# Reshaping a nanobody against an archaeal helix-turn-helix protein

The target was a helix-turn-helix transcriptional regulator, or possibly one domain of it, from Candidatus Bathyarchaeota archaeon. Every structure and binding outcome here was computed, not measured in an experiment.

Target sequence: MEENLKKEIVQHITKNLLDIQILRIINKQPTWGYQIKKQIEAMSGLKIRHGALYPLLQKLENKGLITSQKQQQGKRTRKMYTLTEKEKNT

Starting nanobody: QVQLQESGGGLVQAGGSLRLSCVASGRDFSDDYMVWFRQAPGKERKFVAAIFETEPDYAESVKGRFTISRDNAKNTVHLQMNSLKPEDTAVYYCHSIDPDTEEQYWGKGTQVTVSS

Residues are numbered sequentially along each chain, without an antibody numbering scheme.

The starting nanobody sat against a surface rich in positive charge. Its Val35, Phe37 and Ile97 gathered around the target's His50, while its Phe47 and Asp57 met the target's Arg49. Acidic residues in CDR3 paired with the target's Lys70, Arg76, Arg78 and Lys79. Each step was made on, and compared with, the best design so far, called the template.

## 1. H95S

The first substitution put serine in place of CDR3's His95, which only grazed the target's His50. Variant H95S behaved as a compromised binder in the prediction, and the starting design remained the template.

The model could not place the variant reliably. So light a contact hardly explains that, though the histidine may have supported the loop's shape.

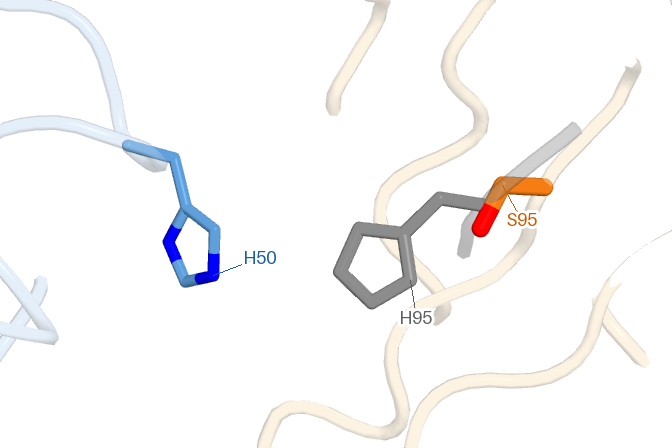
H95S beside the target's His50, with the old side chain gray, the new one orange and target residues blue. In every panel, a dashed line is a polar contact in that particular model; some don't hold up in repeat predictions, and the text doesn't count them.

## 2. Y33E/E103D

In CDR1, Tyr33 rested against the target's Lys37; in CDR3, Glu103 formed a salt bridge with the target's Lys70. Y33E/E103D: a far better predicted binder, and the new template.

Glu33 lay along the target's Arg49 and His50, hydrogen bonding to His50 and to the backbone of His50 and Gly51. Asp103 kept the salt bridge. Nearby contacts shifted, with the binder's Phe52 and Pro99 now meeting the target's His50. Glutamate is a good partner for backbone NH groups, but the gain cannot be assigned to either substitution alone.

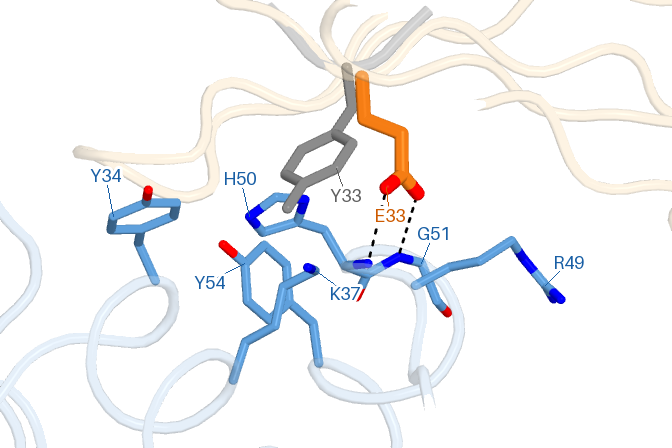
Y33E with the target's Tyr34, Lys37, Arg49, His50, Gly51 and Tyr54.

## 3. A50I

Ala50, in CDR2, brushed the target's Arg49. For the A50I variant, the modelled interface bound far worse, so alanine stayed.

Ile50 made only a glancing contact with the target's His50. Meanwhile, Glu33 lost its packing against the target's Arg49, and Pro99 lost its contacts with the target's His50 and Tyr54. The larger side chain probably crowded its neighbours.

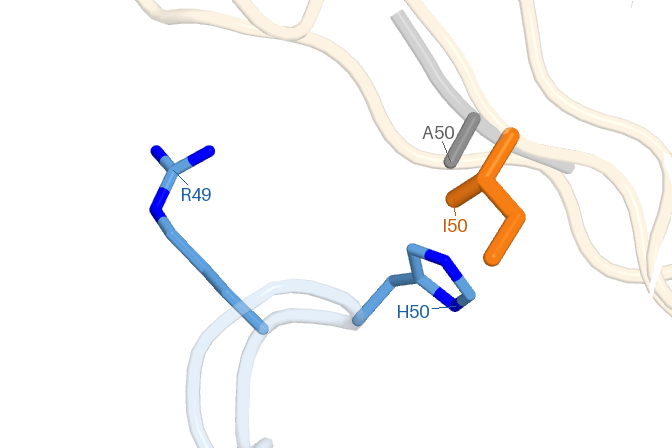
A50I near the target's Arg49 and His50.

## 4. E33D

This step shortened Glu33, the binder's link to the target's Arg49, His50 and Gly51, by one carbon. Introducing E33D brought a steep decline in predicted binding, and the template was unchanged.

No dependable binding arrangement emerged. Aspartate carries the same charge, so the likely problem was reaching the target's backbone.

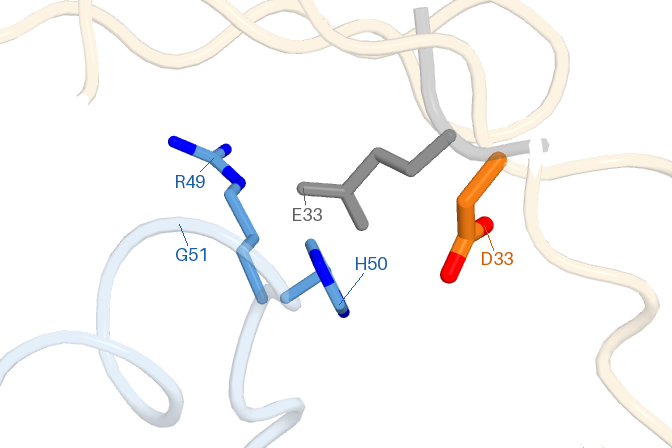
E33D with the target's Arg49, His50 and Gly51.

## 5. V35Q

By now, CDR1's Val35 had no consistent contact with the target. In the V35Q variant, the predicted interaction was strengthened, and this became the template.

Gln35 hydrogen bonded to the target's Arg49. A longer, polar side chain apparently bridged a gap that valine could not.

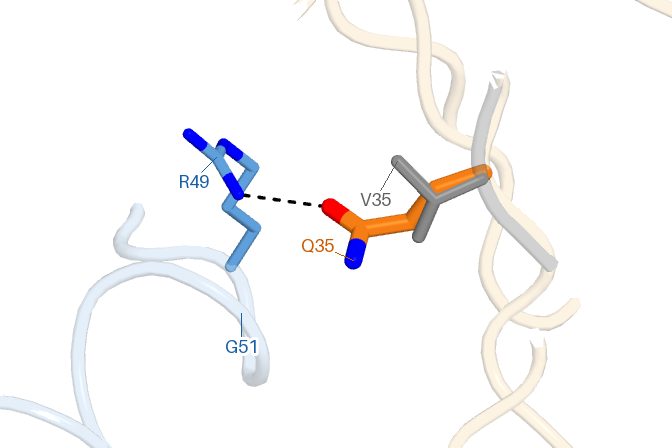
V35Q near the target's Arg49 and Gly51.

## 6. E102Q/D103S

CDR3's Glu102 lay against the target's Tyr54, Lys79 and Tyr81, with a salt bridge to Lys79 and a hydrogen bond to Tyr81. Asp103 paired with the target's Lys70. Per the model, E102Q/D103S probably impaired recognition severely, and neither substitution was kept.

Gln102 retained only the Tyr54 contact, and Ser103 found no steady partner. Giving up charge pairs with nothing in return probably hurt, although the two effects cannot be separated.

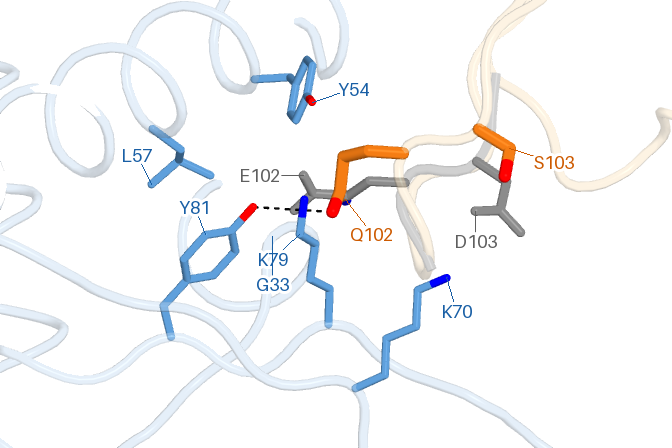
E102Q/D103S with the target's Gly33, Tyr54, Leu57, Lys70, Lys79 and Tyr81.

## 7. D57T

In the template, CDR2's Asp57 only skimmed the target's Arg49. Variant D57T behaved in the model as a binder roughly equivalent to the template, which stayed in place.

Thr57 had no lasting target contact, suggesting that the aspartate had been contributing little.

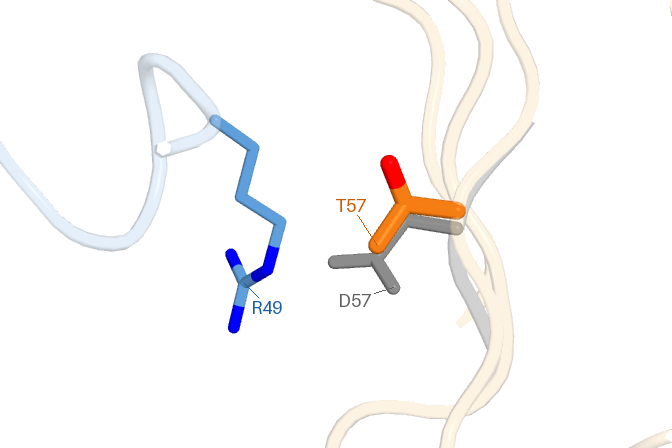
D57T beside the target's Arg49.

## 8. E55L/I97L

CDR2's Glu55 formed a salt bridge with the target's Lys47, and CDR3's Ile97 nestled against the target's His50 and Tyr54. E55L/I97L: a far worse predicted binder, which was set aside.

Leu55 lost touch with the target, while Leu97 met Tyr54 but no longer His50. The missing charge, the altered branching at position 97, or both could have been responsible.

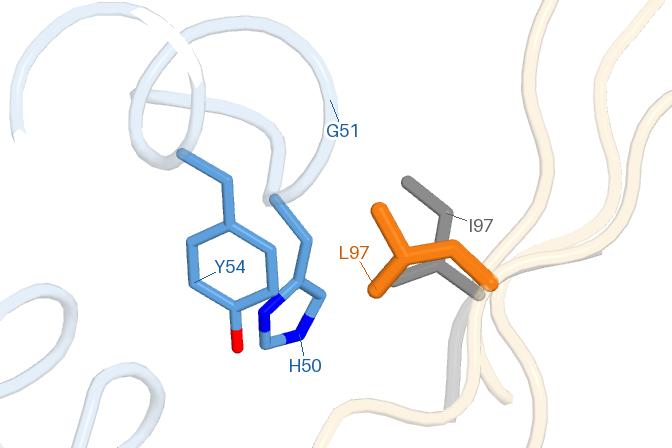
I97L with the target's His50, Gly51 and Tyr54.

## 9. D103L

Here leucine replaced Asp103, the partner of the target's Lys70. For the D103L variant, the interface was computed to bind far worse, so aspartate remained.

Leu103 made no stable contact, and new contacts from the binder's Asp98 and Asp100 to the target's Arg76 did not compensate. This single substitution suggests that the charge pair with Lys70 mattered.

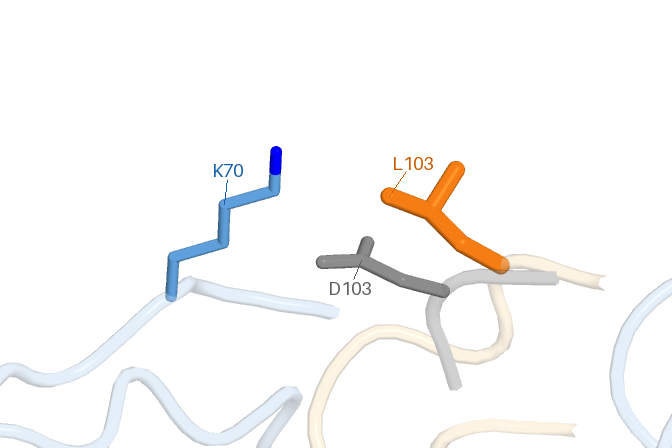
D103L near the target's Lys70.

## 10. D57E

This substitution lengthened Asp57, still at the fringe of the target's Arg49. Introducing D57E produced no real shift in predicted binding, and the template stood.

Glu57 did settle against Arg49 and form a salt bridge. The cost of pulling the charges out of water may have cancelled the benefit.

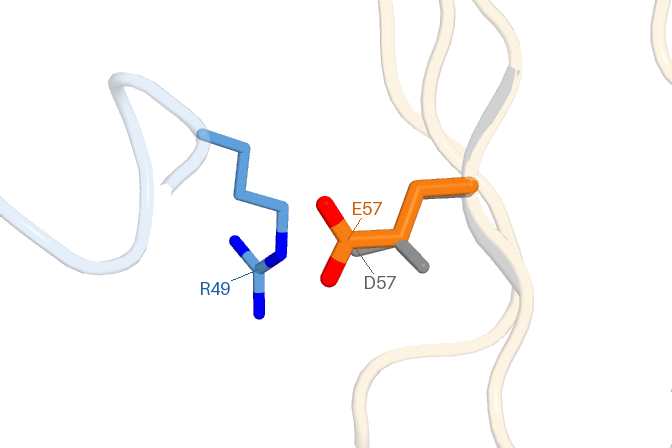
D57E beside the target's Arg49.

## 11. D57F

Next, phenylalanine replaced Asp57 and its faint contact with the target's Arg49. In the D57F variant, the modelled interaction was strengthened, making it the template.

Phe57 spread across the target's Lys47, Ile48 and Arg49, and the binder's Glu55 drew against Lys47. Lysine and arginine have long hydrocarbon stems, and covering this loop with a ring seems to have been worth more than pairing with its charge.

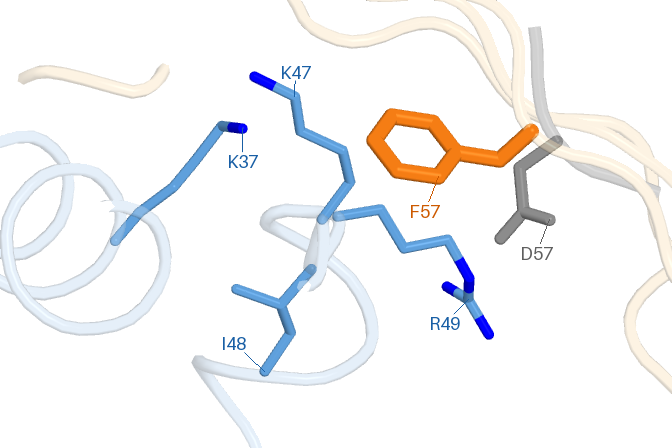
D57F with the target's Lys37, Lys47, Ile48 and Arg49.

## 12. F57Y

This step added a hydroxyl to Phe57, the ring covering the target's Lys47, Ile48 and Arg49. Per the model, F57Y probably left recognition about the same, and phenylalanine was retained.

Tyr57 preserved the packing and added a hydrogen bond to the target's Lys37. The ring shared by both residues was probably what counted.

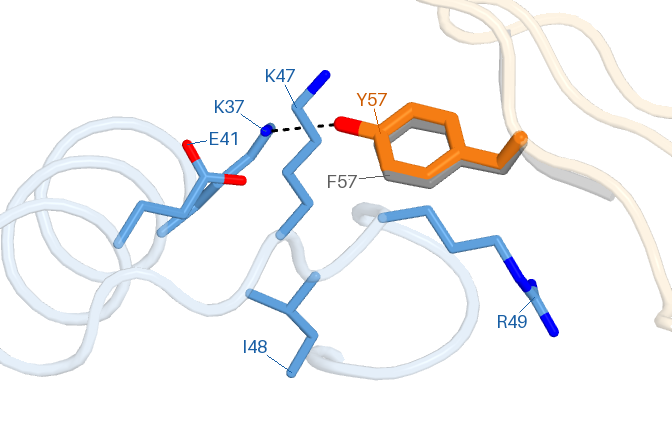
F57Y with the target's Lys37, Glu41, Lys47, Ile48 and Arg49.

## 13. D100I

CDR3's Asp100 formed salt bridges with the target's Arg76 and Arg78, and its backbone hydrogen bonded to that of the target's Lys79. Variant D100I behaved as a compromised binder in the model and was dropped.

Ile100 leaned on the target's Trp32, Arg76 and Arg78, but the polar links vanished. So did Thr101's contact with the target's Thr77 and Asp103's salt bridge to Lys70, suggesting that Asp100 helped align CDR3 with the target's strands.

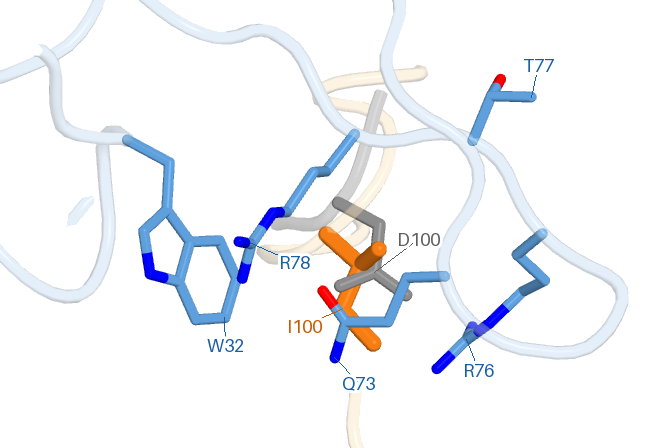
D100I with the target's Trp32, Gln73, Arg76, Thr77 and Arg78.

## 14. E33N

Asparagine was tried in place of Glu33, which lay on the target's Arg49 and His50 and bonded to the His50 and Gly51 backbone. E33N: a far worse predicted binder, leaving glutamate in the template.

The model reached no trustworthy complex. Asparagine is about as short as aspartate and also uncharged, which again points to a need for glutamate's reach.

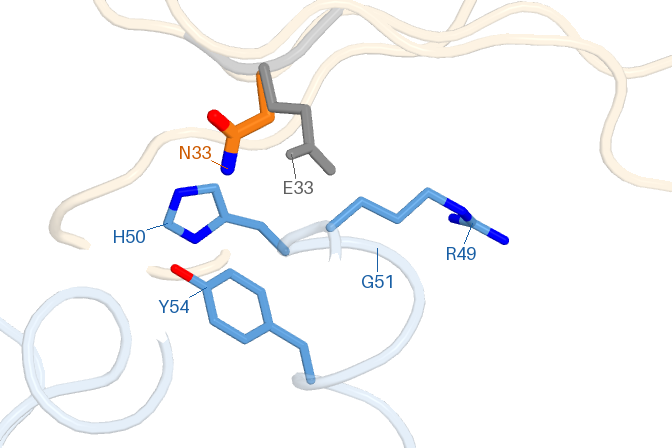
E33N, laid onto the earlier design's pose, with the target's Arg49, His50, Gly51 and Tyr54.

## 15. A50T

Threonine replaced Ala50, which lightly touched the target's Arg49. For the A50T variant, the predicted interface bound far worse, and it was discarded.

Thr50 pressed against Arg49, but Glu33 lost its bond to the target's Gly51, and Glu55 and Phe57 lost some packing on the same target loop. Like isoleucine, threonine branches close to the backbone and probably took up too much room.

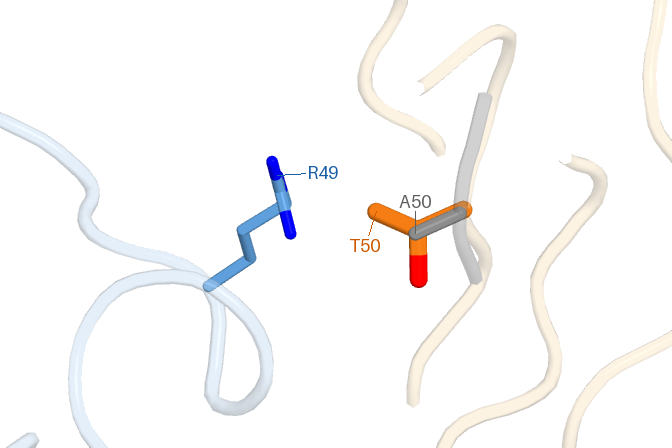
A50T beside the target's Arg49.

## 16. E102Y

Glu102 still contacted the target's Tyr54, Lys79 and Tyr81, including the salt bridge to Lys79. Introducing E102Y gave an improvement in predicted binding and a new template.

Tyr102 fitted against the target's Gly33, His50, Tyr54 and Leu57, and hydrogen bonded to His50. The binder's Glu53 gained a salt bridge to the target's Lys38, and Pro99 a backbone bond to the target's Tyr34. This snugger fit against the helices apparently outweighed the lost salt bridges, including Asp100's to the target's Arg78.

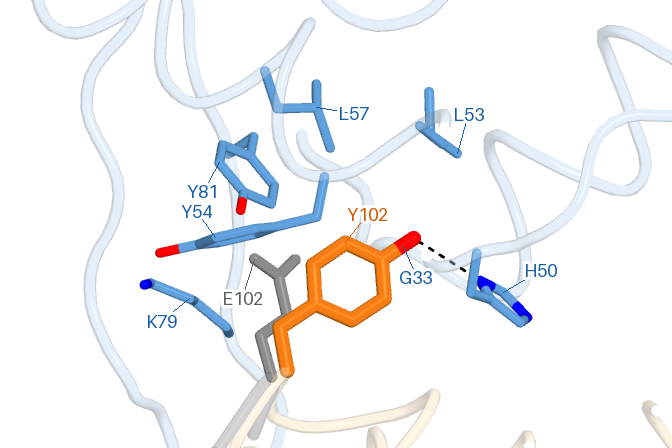
E102Y with the target's Gly33, His50, Leu53, Tyr54, Leu57, Lys79 and Tyr81.

## 17. E33Y/Y102V

The binder's Glu33 held the target's Arg49 to Gly51 stretch, while its Tyr102 sat among the target's Gly33, His50, Tyr54 and Leu57. In the E33Y/Y102V variant, the computed interaction was greatly weakened, so the template was kept.

The model could not settle on a placement. Tyrosine lacks glutamate's carboxylate, and valine is probably too small to stand in for a ring, but their separate costs are unknown.

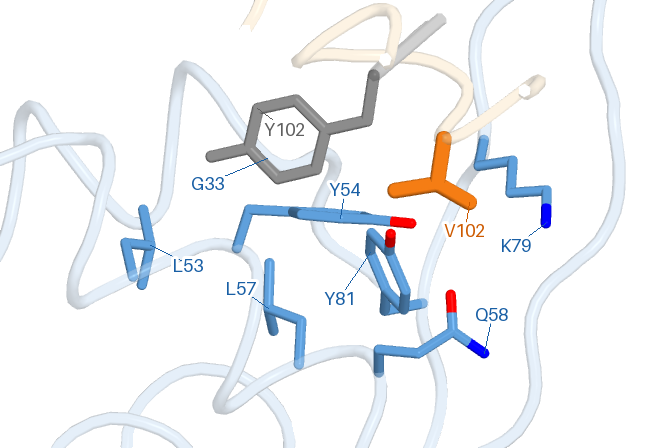
Y102V with the target's Gly33, Leu53, Tyr54, Leu57, Gln58, Lys79 and Tyr81.

## What this target wants

The best design came from step 16 and carried Y33E/V35Q/D57F/E102Y/E103D. Its interface was modelled with confidence, and it was predicted to bind far better than the starting nanobody.

Final nanobody: QVQLQESGGGLVQAGGSLRLSCVASGRDFSDDEMQWFRQAPGKERKFVAAIFETEPFYAESVKGRFTISRDNAKNTVHLQMNSLKPEDTAVYYCHSIDPDTYDQYWGKGTQVTVSS

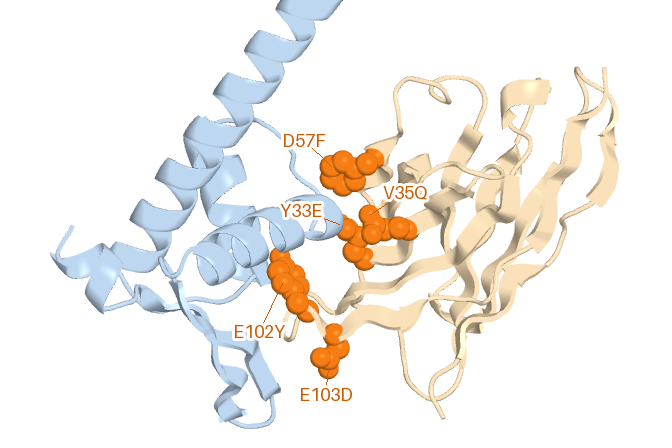
The final complex, with the target pale blue, the binder pale orange and side chains that differ from the start as orange spheres.

The predictions favor a binder built around the target's Arg49, His50 and Gly51. Binder position 33 needs glutamate to reach the backbone there, and glutamine at 35 adds a hydrogen bond to Arg49. Aromatic rings are favored at two binder positions: phenylalanine or tyrosine at 57, over the target's Lys47 to Arg49 loop, and tyrosine at 102, against the target's His50, Tyr54 and Leu57.

In CDR3, the predictions favor keeping His95, along with aspartates at 100 and 103 facing the target's basic strands. The binder's Glu55 and Ile97 also look worth keeping, although they were only tested together.

The changes to avoid, by these predictions, are shortening binder position 33, putting a branched side chain in place of Ala50, and trading Asp100 or Asp103 for a hydrophobic residue. The target's positive charge does not make an acid the best choice everywhere: at 57 and 102, the model preferred a well-placed ring to a salt bridge.